# Fitting a nanobody to a phytocyanin domain

A tryptophan sits in a loop on our target, with tyrosines nearby and backbone open to hydrogen bonding on either side. The target is a phytocyanin domain-containing protein from the Heliantheae alliance, and the binder is a 122-residue nanobody. Every structure here is modeled, and every binding outcome is a prediction from those models, not a measurement.

Target: MASSNLHIVVVTTLVVVASMHFSTTTAATSYLVGGANGWHLPSNPHHYEEWAKGKKFVKGDQFFFIYKKEEHNVAYVKRKEDFDKCNITAVDYVYKSGGVPSWIFNEVEIVYFICTIHCAKGQKVVIDVKAS

Starting nanobody: EVQLVESGGGVVQPGGSLRLSCAASGFLSSSYVWYWYRQAAGIERELIASILTPDLTYYVDSVKGRFTISRDNSENTMYLQMNSLRAEDTGLYYCAARRPATRRTFPAPEYWGQGTLVTVSS

Backbone model:
């Protein structure tokens, strides 16, 4: 008597929990690149890599850069080799106006953002945009 | 065609408060970043605040703690609450809005208002 009632309750609970887990959807997310301190010269050269670690960037996400004008900028390079070496001659364009630009990426791609001033000291980040 | 219109400017004594509004005439999506700029006489227009979401805001040091930027996407409107006003806050206040950049573009202001005058005088 008691054990059959327990089996019915357990089966029902598992179905509900499984349904709730599969019902979650992912909406596009807005990120402040680097977290609360924004886009700056990091004291830890791995700060931006660690900020990006464990995040799942997907198509449609928006990336917001906050920095003081004149002290920083935003650029990107096409190749990982240029990102690793901080080869600022590989940059086509540097966004310097205003301290608060943003980007949205609607394709699966890898974007290598740098500050051309402080890249060698770790002001750079890889944004790896996944399908979902 | 979208137009931005500022309002709420006026004359106020030091220590006073004003609330500026910026209304868009057409729809701007929630991905647009909104900006307040100000221009004192004889000086270039300077960014003072920007907003994407309530948690993603920026202020220059001279206004931090005194000014609050906000937006209401359902009304297509941005606001600037200005408290503890000082004489150096006097100027023409502009709103602007910009679409985020893509891989093929870099950010640029897409829309500008014509400005609303704020005068702080003792």
């Amino acid at each position: 008597m008691a054990s059959s009632n327990l089996h019915i309750v357990v089966v029902t609970t598992l179905v509900v929990v499984a349904s709730m887990h599969f019902s979650t959807t992912t909406a596009a997310t807005s990120y402040l690149v680097g977290g609360a301190n924004g886009w700056h010269l990091p004291s830890n050269p791995h700060h931006y890599e660690e900020w990006a670690k464990g995040k799942k960037f997907v198509k449609g996400d928006q990336f917001f850069f906050i920095y003081k004008k004149e002290e920083h900028n935003v650029a990107y390079v096409k190749r990982k080799e240029d990102f690793d070496k901080c080869n600022i001659t590989a940059v086509d364009y540097v966004y310097k106006s205003g301290g608060v630009p943003s980007w949205i990426f609607n394709e699966v791609e890898i974007v290598y953002f740098i500050c051309t001033i402080h890249c060698a000291k770790g002001q750079k980040v890889v944004i790896d945009v996944k399908a979902s | 065609e979208v137009q931005l219109v500022e309002s709420g400017g006026g004359v106020v004594q030091p220590g006073g408060s004003l609330r500026l509004s910026c209304a868009a005439s057409g729809f701007l999506s929630s991905s647009y970043v909104w900006y307040w700029y100000r221009q004192a006489a004889g000086i270039e227009r300077e960014l003072i605040a920007s907003i994407l979401t309530p948690d993603l805001t920026y202020y220059v040091d001279s206004v931090k703690g005194r000014f609050t930027i906000s937006r209401d996407n359902s009304e297509n409107t941005m606001y600037l609450q200005m408290n503890s006003l000082r004489a150096e806050d006097t100027g023409l206040y502009y709103c602007a809005a910009r679409r985020p950049a893509t891989r093929r573009t870099f950010p640029a202001p897409e829309y500008w208002g014509q400005g609303t005058l704020v005068t702080v005088s003792s």

Numbering runs sequentially along each chain, not by an antibody scheme. At the start, the nanobody's first two binding loops, CDR1 and CDR2, cover target Phe64 and Val100, while CDR3 runs alongside the tryptophan, target Trp103. Each candidate is made from, and compared with, the best design so far: the reference.

## 1. Phenylalanine in place of Pro109

For this binder, phenylalanine in place of Pro109 is predicted to help binding. Neither residue holds a steady target contact from this CDR3 position. Elsewhere, binder Leu47 and Arg98 gain contacts with target Gly99, while binder Leu56 leaves target Phe64, so the benefit may come indirectly from how the loop sits. The edit is kept.

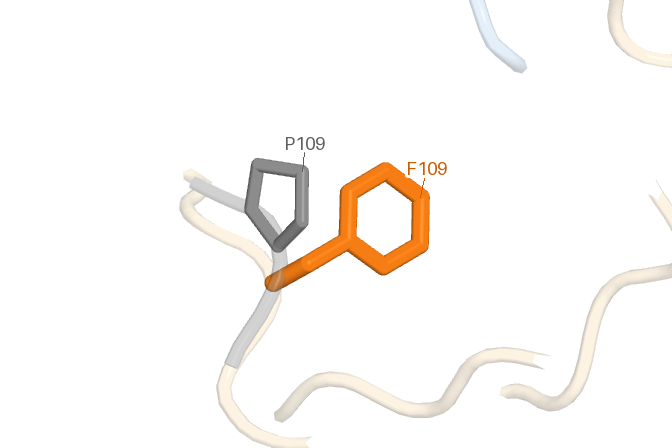
Binder Pro109 (gray) becomes phenylalanine (orange), with no target residue (blue in other close-ups) near enough to draw. Each close-up shows one of several predicted models, with close polar atoms joined by dashes; the text follows the consensus of the predictions, so the two can differ.

## 2. Glycine in place of Ala101

In simulations of the complex, the variant with glycine in place of Ala101 is predicted to bind more favorably than the reference. This CDR3 residue keeps its backbone hydrogen bonds to target Ser102 and Ile104 but stops pressing against Trp103. Binder Arg98 and Pro107 gain hydrogen bonds to target Gly98 and Tyr95, respectively. Removing the methyl group plausibly lets the loop settle better, and the glycine carries forward.

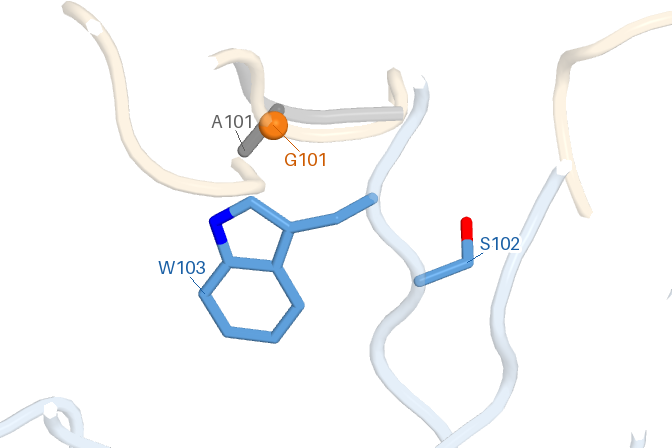
Glycine replaces binder Ala101 beside target Ser102 and Trp103.

## 3. Glutamate in place of Arg103

With glutamate in place of Arg103, the candidate behaves in the model as a binder equivalent to the reference. This CDR3 position loses a backbone hydrogen bond to target Tyr76, and its salt bridge with target Glu109 becomes a meeting of like charges. New contact with target Phe105 may compensate. Arginine stays.

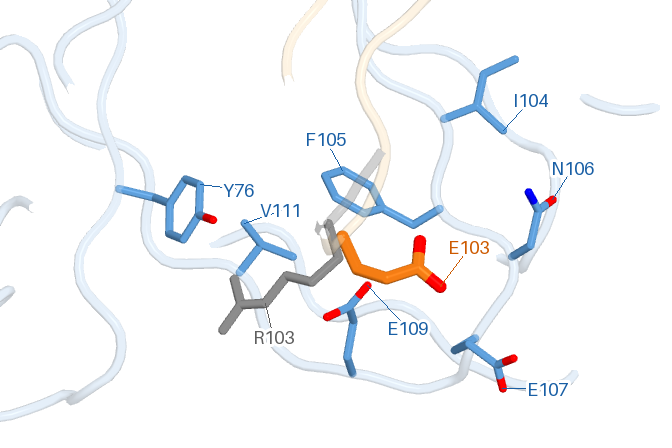
Glutamate replaces binder Arg103 near target Tyr76, Phe105 and Glu109.

## 4. Glutamate in place of Ala108

The variant with glutamate in place of Ala108 is expected to bind the target better. Neither side chain makes lasting contact from this CDR3 position, and although binder Leu52 regains contact with target Val100, the contacts don't really explain the gain. This candidate becomes the reference.

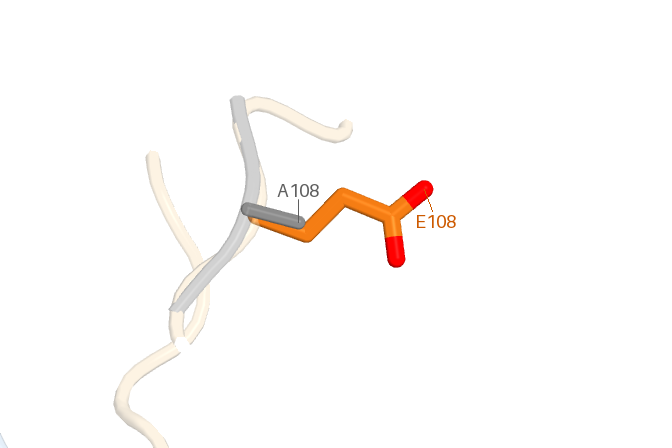
Glutamate replaces binder Ala108, with no target residue close enough to show.

## 5. Glutamate in place of Arg98

According to the structural model, glutamate in place of Arg98 leaves binding about the same. From CDR3, arginine hydrogen-bonds to target Tyr95 and the backbone of Gly98 and Gly99, and rests against Pro101. Of those partners, glutamate keeps only Tyr95. However, the pose shifts and binder Tyr35 and Phe109 meet target Gly99, perhaps offsetting the loss. The reference stands.

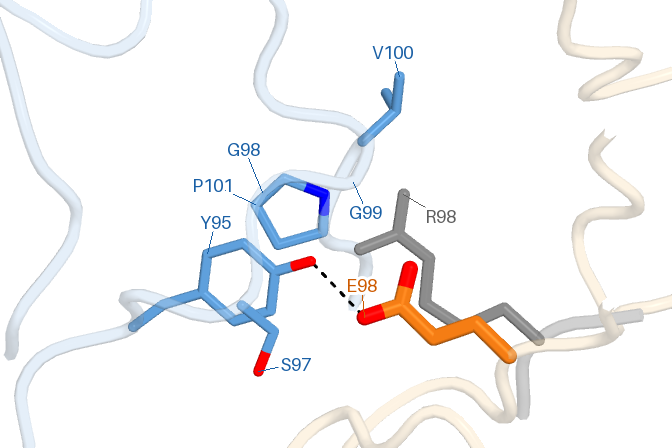
Glutamate replaces binder Arg98 near target Tyr95, Gly98, Gly99 and Pro101.

## 6. Tyrosine in place of Arg98

For this binder, tyrosine in place of Arg98 greatly hinders predicted binding. It preserves the hydrogen bond to target Tyr95 and the contact with Pro101, but not the bonds to the target's glycines. Binder Pro107 also loses its hydrogen bond to target Tyr95. A rigid ring may fit poorly where a flexible polar chain can adapt.

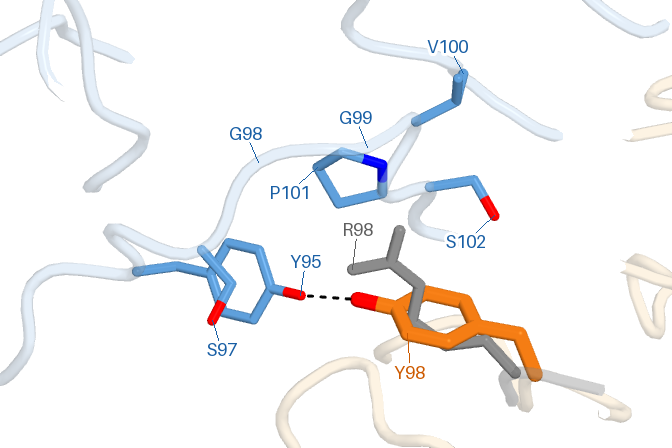
Tyrosine replaces binder Arg98 beside target Tyr95, Gly99 and Pro101.

## 7. Glutamate in place of Gly101

In simulations, the variant with glutamate in place of Gly101 is predicted to bind far less favorably than the reference. The backbone pairing survives, but the new side chain lies against target Tyr95 and Trp103, and binder Arg98 lets go of target Gly99 and Pro101. The added bulk appears to disturb the surrounding loop.

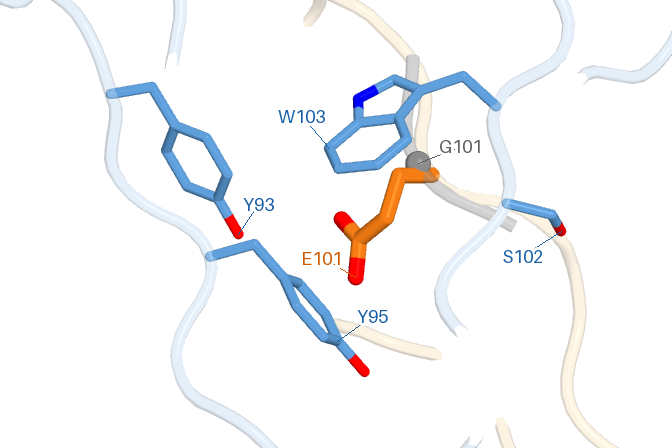
Glutamate replaces binder Gly101 among target Tyr93, Tyr95 and Trp103.

## 8. Asparagine in place of Gly101

With asparagine in place of Gly101, the modeled candidate behaves as a severely compromised binder. Asparagine keeps the backbone pairing and touches target Trp103, while binder Arg98 loses its bonds to the target's glycines. Since asparagine is neutral, charge alone is unlikely to be the trouble here.

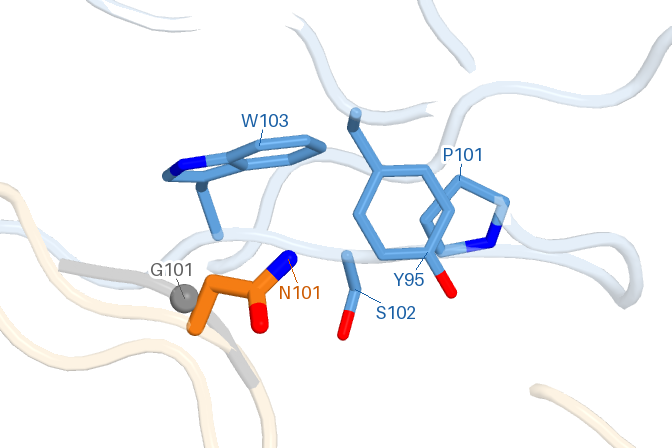
Asparagine replaces binder Gly101 near target Tyr95, Pro101 and Trp103.

## 9. Phenylalanine in place of Gly101

The variant with phenylalanine in place of Gly101 is expected to bind much worse. Its ring meets target Tyr95, Pro101 and Trp103, normally good company for an aromatic group. Yet binder Ser31 and Arg98 lose hydrogen bonds to target Gln62 and Gly98, respectively. Making room for the ring seems to cost more than it returns.

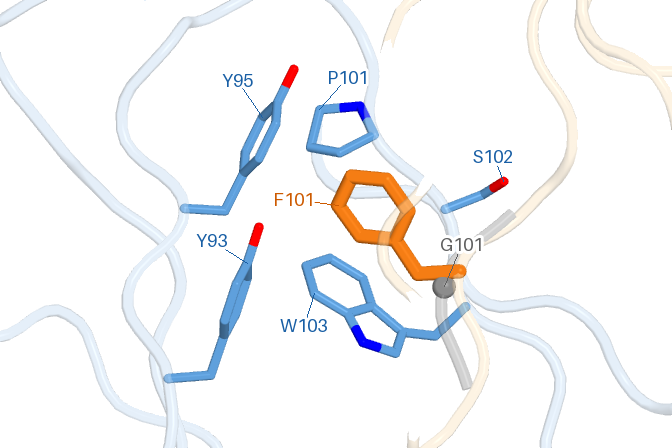
Phenylalanine replaces binder Gly101 beside target Tyr95, Pro101 and Trp103.

## 10. Isoleucine in place of Thr102

According to the model, isoleucine in place of Thr102 decreases binding. The CDR3 threonine only grazes the target, whereas isoleucine rests against target Ile104. Its neighbors rearrange, with binder Arg103 trading its backbone hydrogen bond to target Tyr76 for one to Ile104. These contacts offer no clear reason for the decline, and threonine stays.

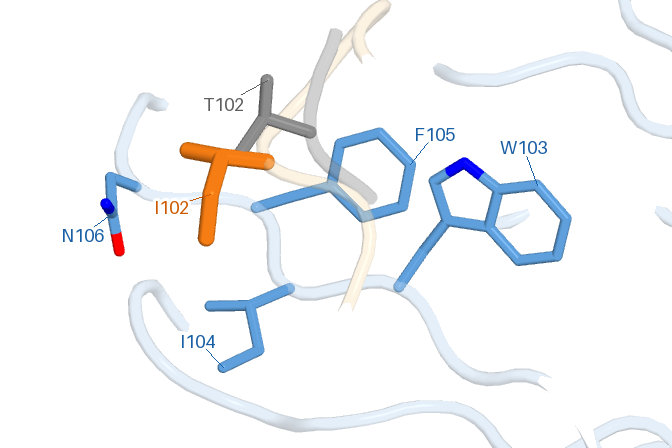
Isoleucine replaces binder Thr102 near target Trp103, Ile104 and Phe105.

## 11. Tryptophan in place of Arg98

For this binder, tryptophan in place of Arg98 is predicted to hinder binding severely. The indole lies against target Tyr95 and Pro101 but makes none of arginine's hydrogen bonds. As with tyrosine, a bulky ring looks ill suited to the exposed backbone of this target loop.

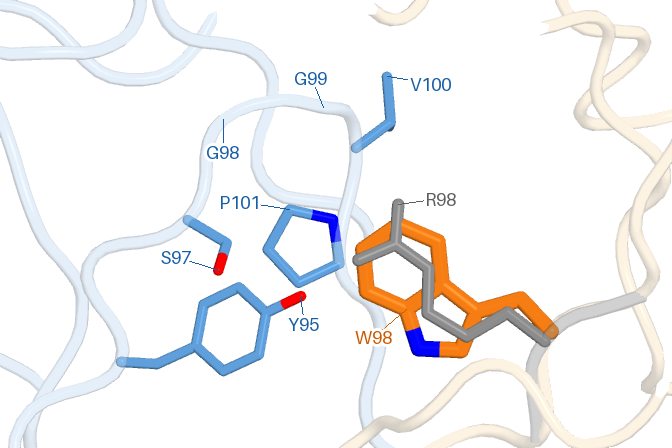
Tryptophan replaces binder Arg98 near target Tyr95, Gly98 and Pro101.

## 12. Lysine in place of Arg98

In simulations, the variant with lysine in place of Arg98 is predicted to bind less favorably than the reference. Lysine still hydrogen-bonds to target Tyr95 and Gly98 but misses Gly99 and Pro101. Positive charge is apparently not enough: arginine's broad guanidinium group can span more of the loop than lysine's amine.

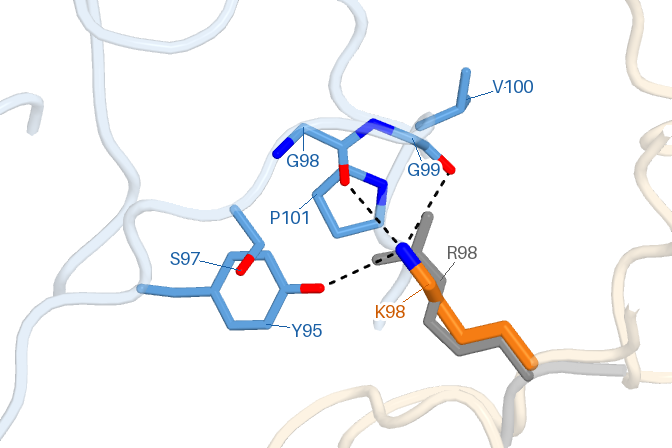
Lysine replaces binder Arg98 beside target Tyr95, Gly98 and Gly99.

## 13. Aspartate in place of Gly101

With aspartate in place of Gly101, the candidate is computed to be a much poorer binder. Again the backbone pairing holds, the side chain meets target Trp103, and binder Arg98 loses its grip on the target's glycines. Every side chain tried here, even the original alanine, touches Trp103 and trails glycine, which suggests a shortage of space.

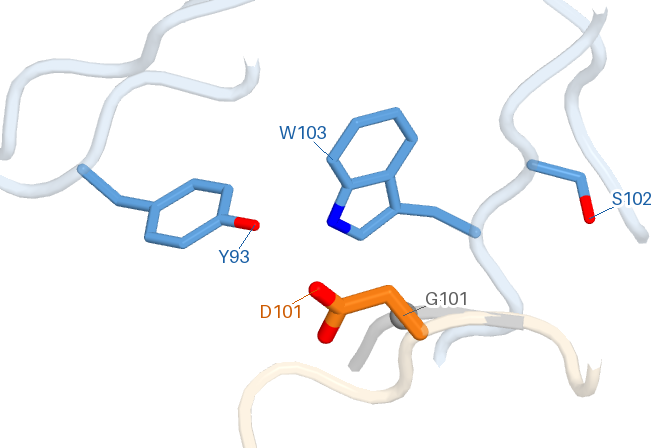
Aspartate replaces binder Gly101 near target Tyr93, Ser102 and Trp103.

## 14. Proline in place of Arg103

The variant with proline in place of Arg103 is expected to bind worse. It keeps the backbone bond to target Tyr76 and touches Phe105, but gives up the salt bridge to Glu109. Glutamate loses that bridge without penalty, so proline's constrained backbone is the likelier cause, perhaps through the lost hydrogen bond between binder Pro107 and target Tyr95.

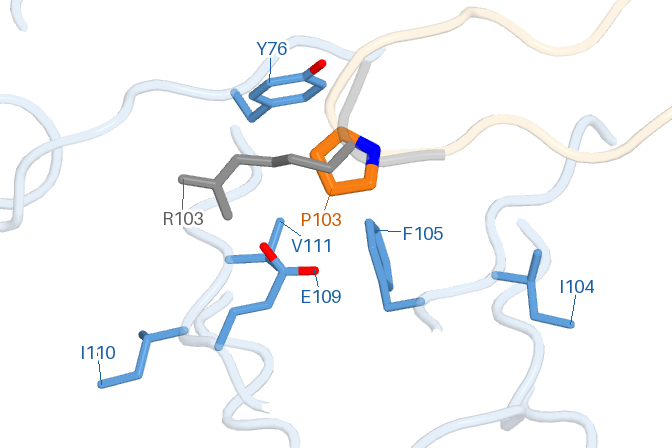
Proline replaces binder Arg103 beside target Tyr76, Phe105 and Glu109.

## 15. Valine in place of Pro107

According to the model, valine in place of Pro107 sharply decreases binding. This CDR3 proline nestles among target Tyr95, Pro101 and Trp103, with its backbone hydrogen-bonded to Tyr95. Valine exchanges all that for contact with target Tyr93, and binder Arg98 and Arg103 lose hydrogen bonds too. Proline probably supplies both a snug fit and the loop's shape.

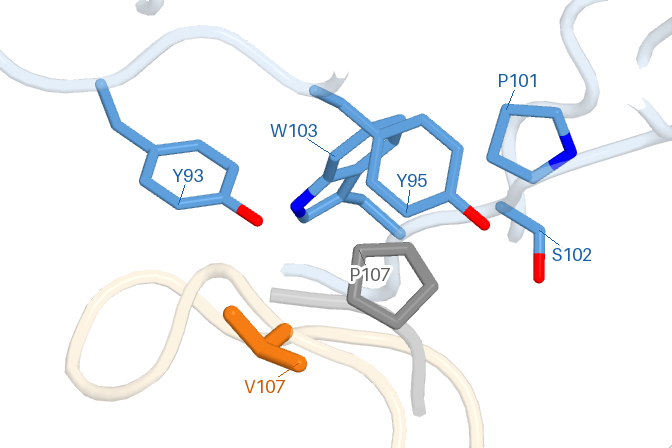
Valine replaces binder Pro107 among target Tyr93, Tyr95, Pro101 and Trp103.

## 16. Arginine in place of Leu56

For this binder, arginine in place of Leu56 is predicted to be binding-neutral. Either CDR2 residue leans on target Leu32, so arginine's hydrocarbon stem may stand in for leucine. The reference is unchanged.

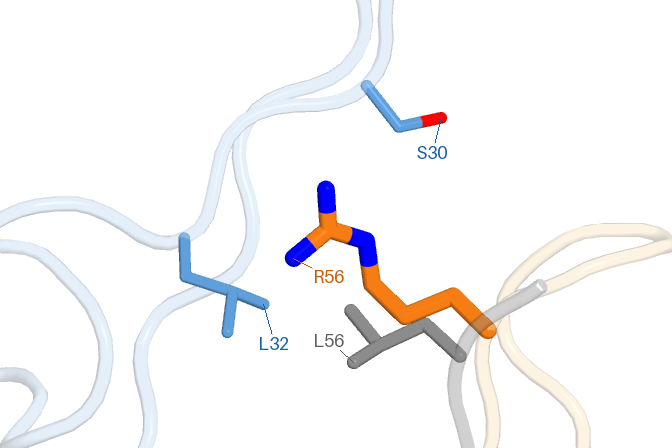
Arginine replaces binder Leu56 near target Ser30 and Leu32.

## 17. Asparagine in place of Leu52

In simulations, the variant with asparagine in place of Leu52 is predicted to bind about as favorably as the reference. This CDR2 position keeps contact with target Phe64 and loses Val100. Binder Val33 picks up that valine, suggesting that neighbors can cover the gap. Leucine stays.

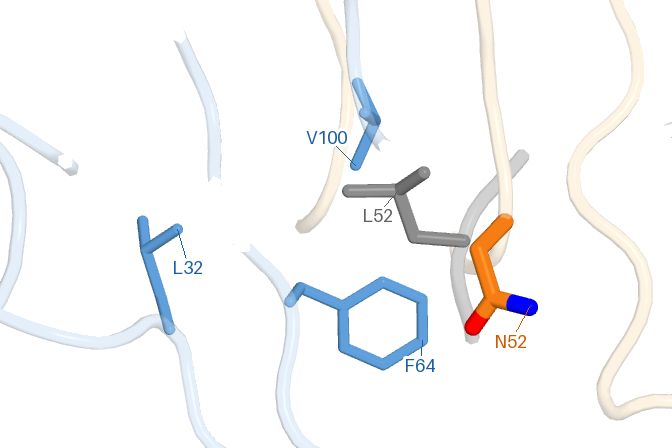
Asparagine replaces binder Leu52 beside target Leu32, Phe64 and Val100.

## 18. Leucine in place of Arg98

With leucine in place of Arg98, the modeled candidate behaves as a weaker binder. Leucine only brushes target Tyr95, Val100 and Pro101, and its side chain cannot hydrogen-bond, which likely accounts for the loss. Arginine remains.

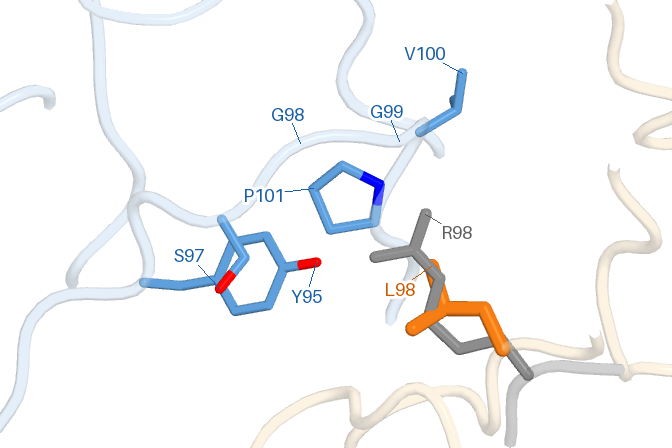
Leucine replaces binder Arg98 near target Tyr95, Val100 and Pro101.

## What this target wants

The best design carries phenylalanine in place of Pro109, glycine in place of Ala101 and glutamate in place of Ala108. It is predicted to bind far better than the start, with a confidently modeled interface.

Final nanobody: EVQLVESGGGVVQPGGSLRLSCAASGFLSSSYVWYWYRQAAGIERELIASILTPDLTYYVDSVKGRFTISRDNSENTMYLQMNSLRAEDTGLYYCAARRPGTRRTFPEFEYWGQGTLVTVSS

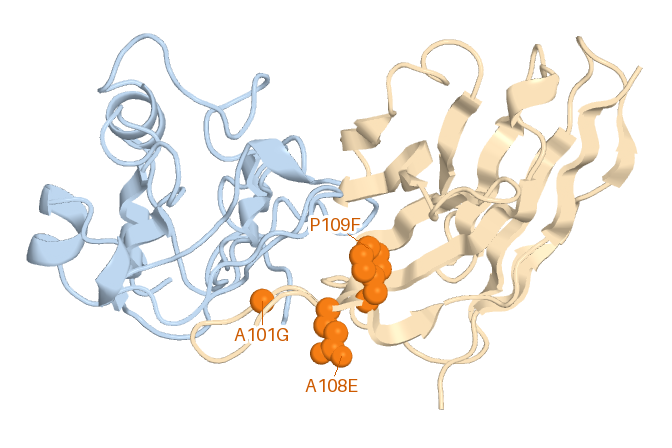
The final complex shows the target in pale blue, the binder in pale orange and the side chains that differ from the start as orange spheres.

The predictions favor a CDR3 that pairs its backbone with target Ser102 and Ile104, using glycine at binder position 101 to leave room for target Trp103. They favor proline at binder 107, fitted against target Tyr95, Pro101 and Trp103. Binder Phe106, never edited, covers the same aromatic patch. At binder 98 they favor arginine's hydrogen bonds to target Tyr95, Gly98 and Gly99, matched only by glutamate in a shifted pose. They also prefer binder Glu108 and Phe109, although neither steadily touches the target.

CDR1 and CDR2 cover the hydrophobic surface around target Phe64 and Val100, where binder positions 52 and 56 each tolerate the polar replacement tried. Binder 103 accepts either arginine or glutamate. On the binder, the predictions argue against any side chain at 101, aromatic rings at 98 and valine at 107, and less strongly against lysine or leucine at 98, isoleucine at 102 and proline at 103.